How does a small protein cover a greasy surface that is edged with charges? This site on human UPF0696 protein C11orf68 posed that problem: methionines, alanines and aromatic rings lay among acidic side chains and an arginine, groups that are costly to strip of water without a partner.

The target sequence: EDGFTAEHLAAEAMAADMDPWLVFDARTTPATELDAWLAKYPPSQVTRYGDPGSPNSEPVGWIAVYGQGYSPNSGDVQGLQAAWEALQTSGRPITPGTLRQLAITHHVLSGKWLMHLAPGFKLDHAWAGIARAVVEGQLQVAKVSPRAKEGGRQVICVYTDDFTDRLGVLEADSAIRAAGIKCLLTYKPDVYTYLGIYRANRWHLCPTLYESRFQLGGSARGSRVLDRANNVELT

The starting minibinder, 105 residues in three helices: TEDEVRKLFEKLIKLFERAMKRVEELLKKAEEAAKNGDTETAEKYLEEAKYLALKARLIIYILKLLAEETGNEEFKRMAEEAKRIIEEAEKRLKEVEEKVKEARS

Every structure and outcome here came from a prediction, and none was confirmed by experiment. A script chose the replacements, making each mutant from the running best.

## Mutant 1: K55M/L65E

Both replacements fell on binder helix 2, where K55 formed a salt bridge with target D17 and L65 rested against target E7. The calculation favored the pair, which became the running best. M55 lay against target M14 and D17, while E65 sat near the like charge of target E7. Added nonpolar contact may have outweighed that repulsion, though neither replacement was tested alone.

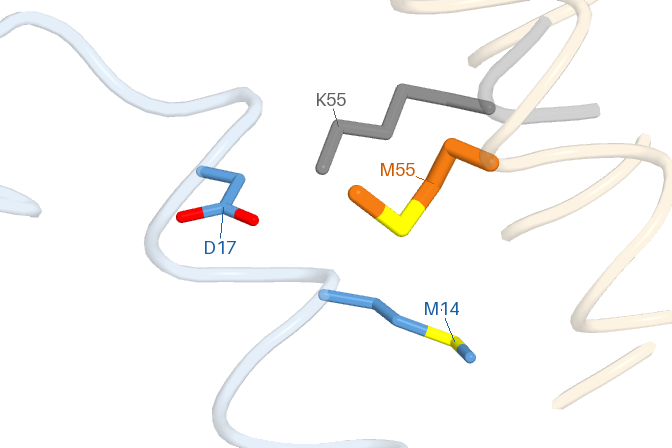
K55M beside target M14 and D17, with the old side chain gray, the new one orange and target residues blue. In every panel, a dashed line is a polar contact in that particular model; the text goes by what most predictions agree on, which may be fewer bonds.

## Mutant 2: K11A/M55K

Binder K11, on helix 1, touched target A11 and paired with target E12; M55 met target M14 and D17. This mutant was a far poorer predicted binder. The alanine held no steady contact, and K55 regained its salt bridge but left target M14. Either loss could have contributed.

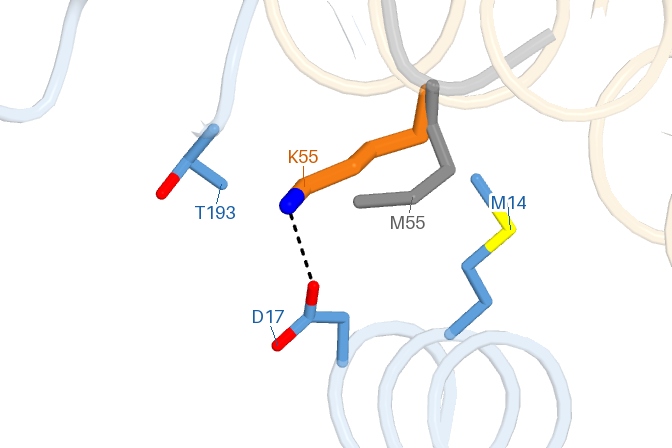
M55K with target M14, D17 and T193.

## Mutant 3: R57N/I62H

On helix 2, R57 touched target Q81 and paired with target E85, while I62 met target E7. The score was essentially unmoved, and the running best stood. N57 only grazed target Q81, but H62 reached target E7 and A10, and binder E65 paired with target R202. Gains and losses plausibly cancelled.

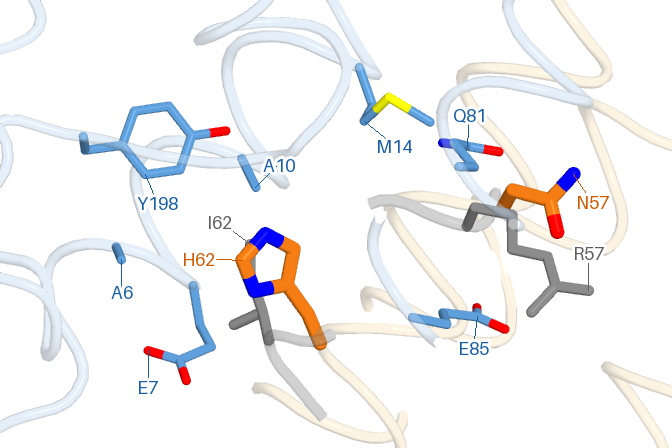
R57N/I62H with target E7, A10, Q81 and E85.

## Mutant 4: E47L/M55K

E47, on helix 2, hydrogen-bonded to target S74, and M55 covered target M14 and D17. The mutant was inferior by the score. Leucine, whose side chain cannot hydrogen-bond, found no steady partner. K55 kept both of methionine's neighbors this time, so the lost bonds to target S74 were a possible cause, though mutant 3 had shed one without net cost.

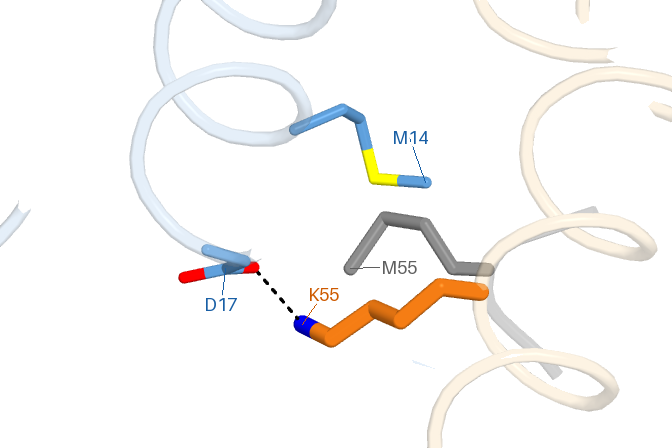
M55K with target M14 and D17.

## Mutant 5: M55K/Y61R

Here the change beside target M14 and D17 came with replacement of Y61, a helix 2 ring lying on target W84 and L195. The calculation disfavored the combination. K55 touched target M14 and paired with D17; R61 hydrogen-bonded to the backbone of target L195 but left W84. One polar bond may have been poor compensation for an aromatic surface.

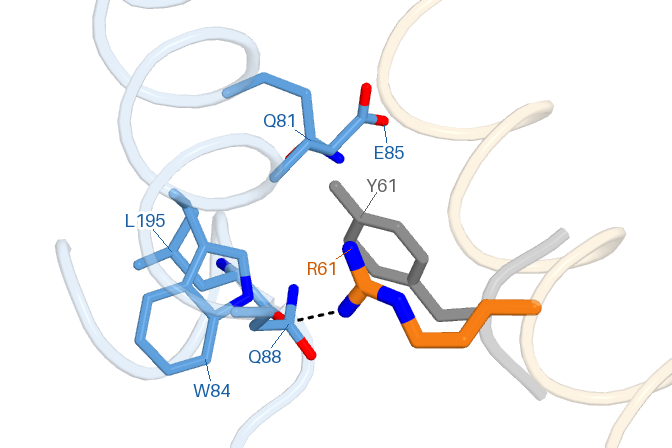
Y61R with target Q81, W84, E85 and L195.

## Mutant 6: L54W/M55K

L54 touched target Q81 and Y194, and its neighbor M55 still faced target M14 and D17. A better predicted binder resulted, and both replacements were carried forward. W54 spread across target S74, V77 and Y194, with a backbone hydrogen bond to Q81, while K55 paired with target D17. Since M55K had appeared in three losing mutants, the broad tryptophan ring was the likelier source of the gain.

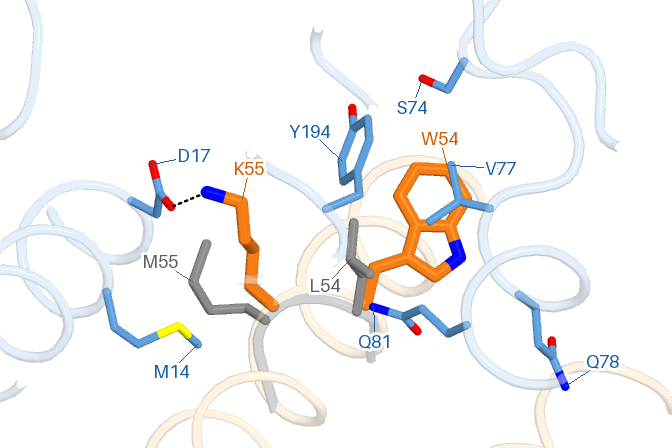
L54W/M55K with target M14, D17, S74, V77 and Y194.

## Mutant 7: W54L/E90R

Next, the tryptophan over target S74, V77 and Y194 reverted to leucine, and E90, which touched target Q78 from helix 3, became arginine. By the score, this was far inferior. L54 met target V77, Q81 and Y194, without the S74 contact or the hydrogen bond, and R90 scarcely reached target Q78. Thinner coverage of this patch probably hurt, although the charge reversal may have shared the blame.

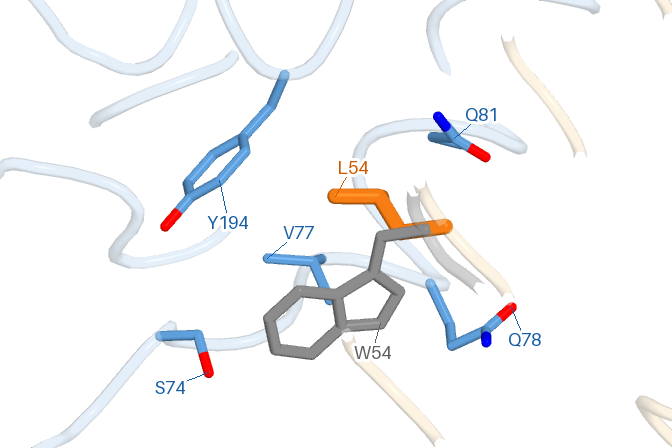
W54L with target S74, V77, Q81 and Y194.

## Mutant 8: L15N/A19F/L58Y

On helix 1, L15 lay against target A11 and A15, and A19 brushed target M14 and M18. On helix 2, L58 met target Y194, L195 and G196. The calculation strongly disfavored this mutant and could not place it reliably, leaving no new contacts to interpret. A polar amide on a nonpolar face, or two bulky rings in limited space, could have disrupted the fit.

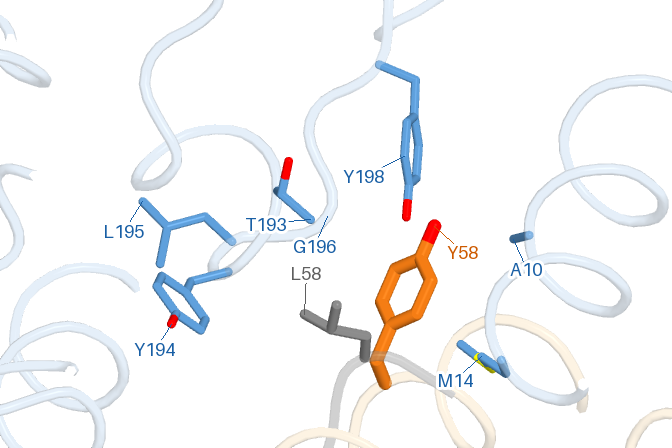
L58Y with target M14, Y194, L195 and G196.

## Mutant 9: K7E/Y51W/W54I/L58I/E90K

Binder K7, on helix 1, had no steady partner. Y51, on helix 2, hydrogen-bonded to target D17 and touched Y194. W54 covered the patch around target V77, L58 met target Y194 through G196, and E90 touched target Q78. The mutant proved slightly superior by the score and became the running best.

W51 now covered target S74, V77 and Y194, the same trio that W54 had held. I54 met target V77 and Q78 and kept the bond to Q81, while I58 touched target M14 and Y194. Binder E7 and K90 made no lasting contact. The tryptophan's job had apparently moved one helical turn, although five simultaneous replacements prevented individual credit.

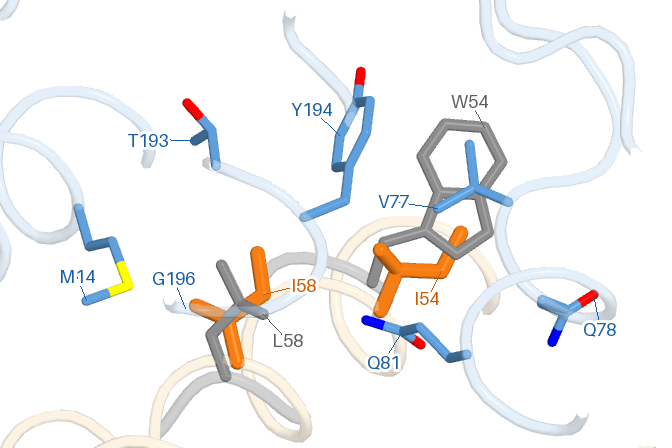
W54I/L58I with target M14, V77, Q78, Q81 and Y194.

## Mutant 10: A19M/E69A/K90L

A19 grazed target M18, E69 on helix 2 grazed target F4, and K90 had no steady partner. Predicted binding stayed about level, so nothing was kept. M19 reached target M14 and M18, A69 lost touch, and L90 brushed target Q78. Binder L15 meanwhile lost target M18, suggesting that contact had merely been redistributed.

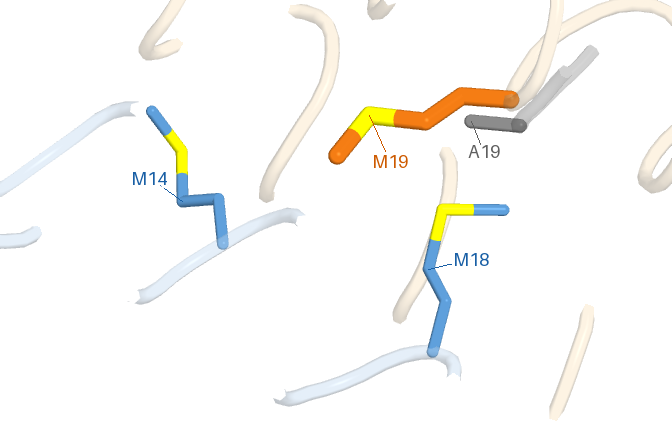
A19M with target M14 and M18.

## Mutant 11: A19M/K64E/A82L

A19, at the fringe of target M18, changed along with K64 on helix 2 and A82 on helix 3, neither of which steadily touched the target. The calculation showed no real preference, and the running best remained. M19 met target M18, and E64 just reached target R202. Again binder L15 gave up target M18, perhaps offsetting the gain.

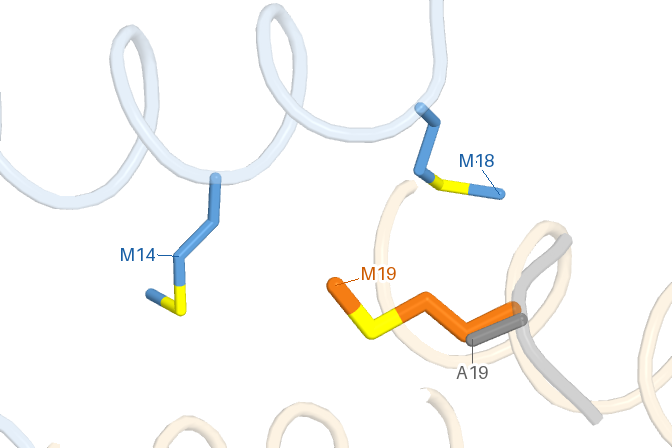
A19M beside target M14 and M18.

## Mutant 12: A82L

This mutant isolated the replacement of A82, which had no steady target contact. It scored about the same and was set aside. Leucine found no partner either, so its extra nonpolar surface presumably had nothing on the target to cover.

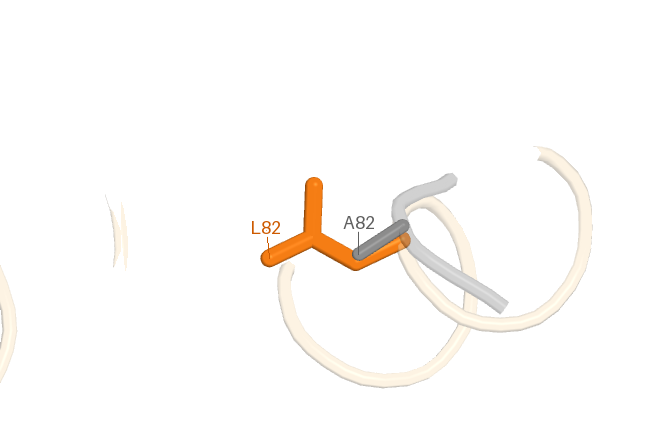
A82L, with no target residue near enough to draw.

## Mutant 13: K64E/E69Q

K64 still lacked a steady partner, and E69 only skimmed target F4. The pair made a slightly better predicted binder and was carried forward. Q69 settled against target F4 and hydrogen-bonded to the backbone of target A200. E64 grazed target R202, whose backbone gained a bond from binder E65. Unlike glutamate, glutamine can donate a hydrogen bond, which may explain the small gain, though E69Q was never tested alone.

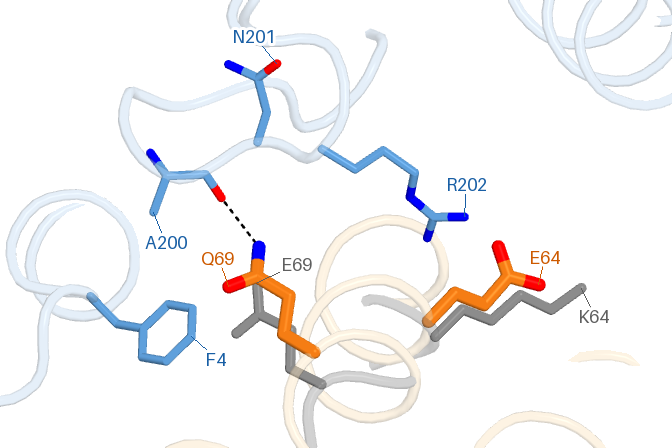
K64E/E69Q with target F4, A200, N201 and R202.

## Mutant 14: R18V/A19M/Y61K

On helix 1, R18 and A19 touched target M18, with R18 also pairing with target D19. Y61 lay among target Q81, W84, E85 and L195, hydrogen-bonding to E85 and the Q81 backbone. This combination was disfavored by the calculation. V18 kept only target M18, and M19 added target M14. K61 paired with target E85, bonded to Q88 and touched L195, but left W84 as arginine had. Losing the ring was again a plausible cause.

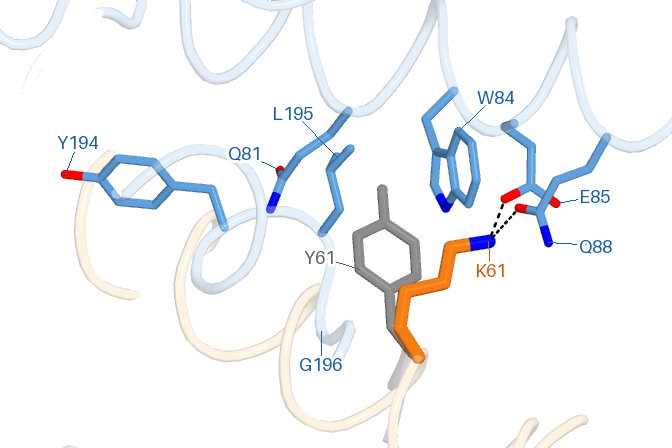
Y61K with target Q81, W84, E85, Q88 and L195.

## Mutant 15: R18L

Binder R18, which touched target M18 and paired with target D19, was replaced alone. The mutant was comparable by the score and was not adopted. L18 kept the methionine contact without the salt bridge. That bridge therefore seemed dispensable, which strengthened the suspicion against Y61K in mutant 14.

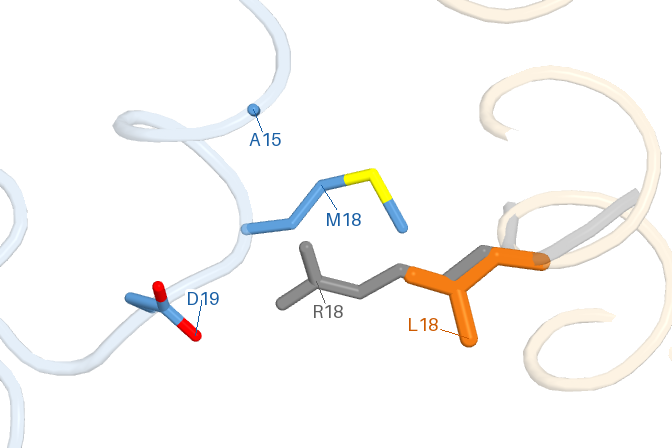
R18L with target A15, M18 and D19.

## What the predictions favored

The overall best was mutant 13: TEDEVRELFEKLIKLFERAMKRVEELLKKAEEAAKNGDTETAEKYLEEAKWLAIKARIIIYILEELAEQTGNEEFKRMAEEAKRIIEEAKKRLKEVEEKVKEARS

It differed from the start by K7E/Y51W/L54I/L58I/K64E/L65E/E69Q/E90K, position 55 having returned to lysine. It was a far better predicted binder than the starting design, with a confidently modelled interface.

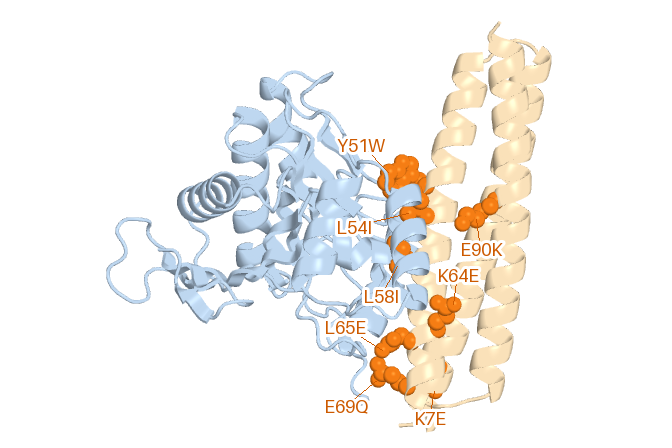
The final complex, with the target pale blue, the binder pale orange and side chains that differ from the start as orange spheres.

So what did this target want? The predictions favored a nonpolar center on helices 1 and 2, with binder L12, L15, I58 and I59 covering target A11, M14, M18 and Y194. Beside it, they favored a tryptophan at binder position 51 or 54 over target S74, V77 and Y194, and tyrosine at 61 against target W84. Polar side chains occupied the rim: binder K55, R57 and E65 paired with target D17, E85 and R202, respectively, and binder Q69 bonded to target backbone.

Extra bulk at binder position 82, or methionine at 19, brought no evident benefit. The changes to avoid, all inferred from combined replacements, were trading the ring at 61 for a flexible cation, removing the tryptophan without supplying another, trimming K11 to alanine, and making position 15 polar while crowding 19 and 58 with rings.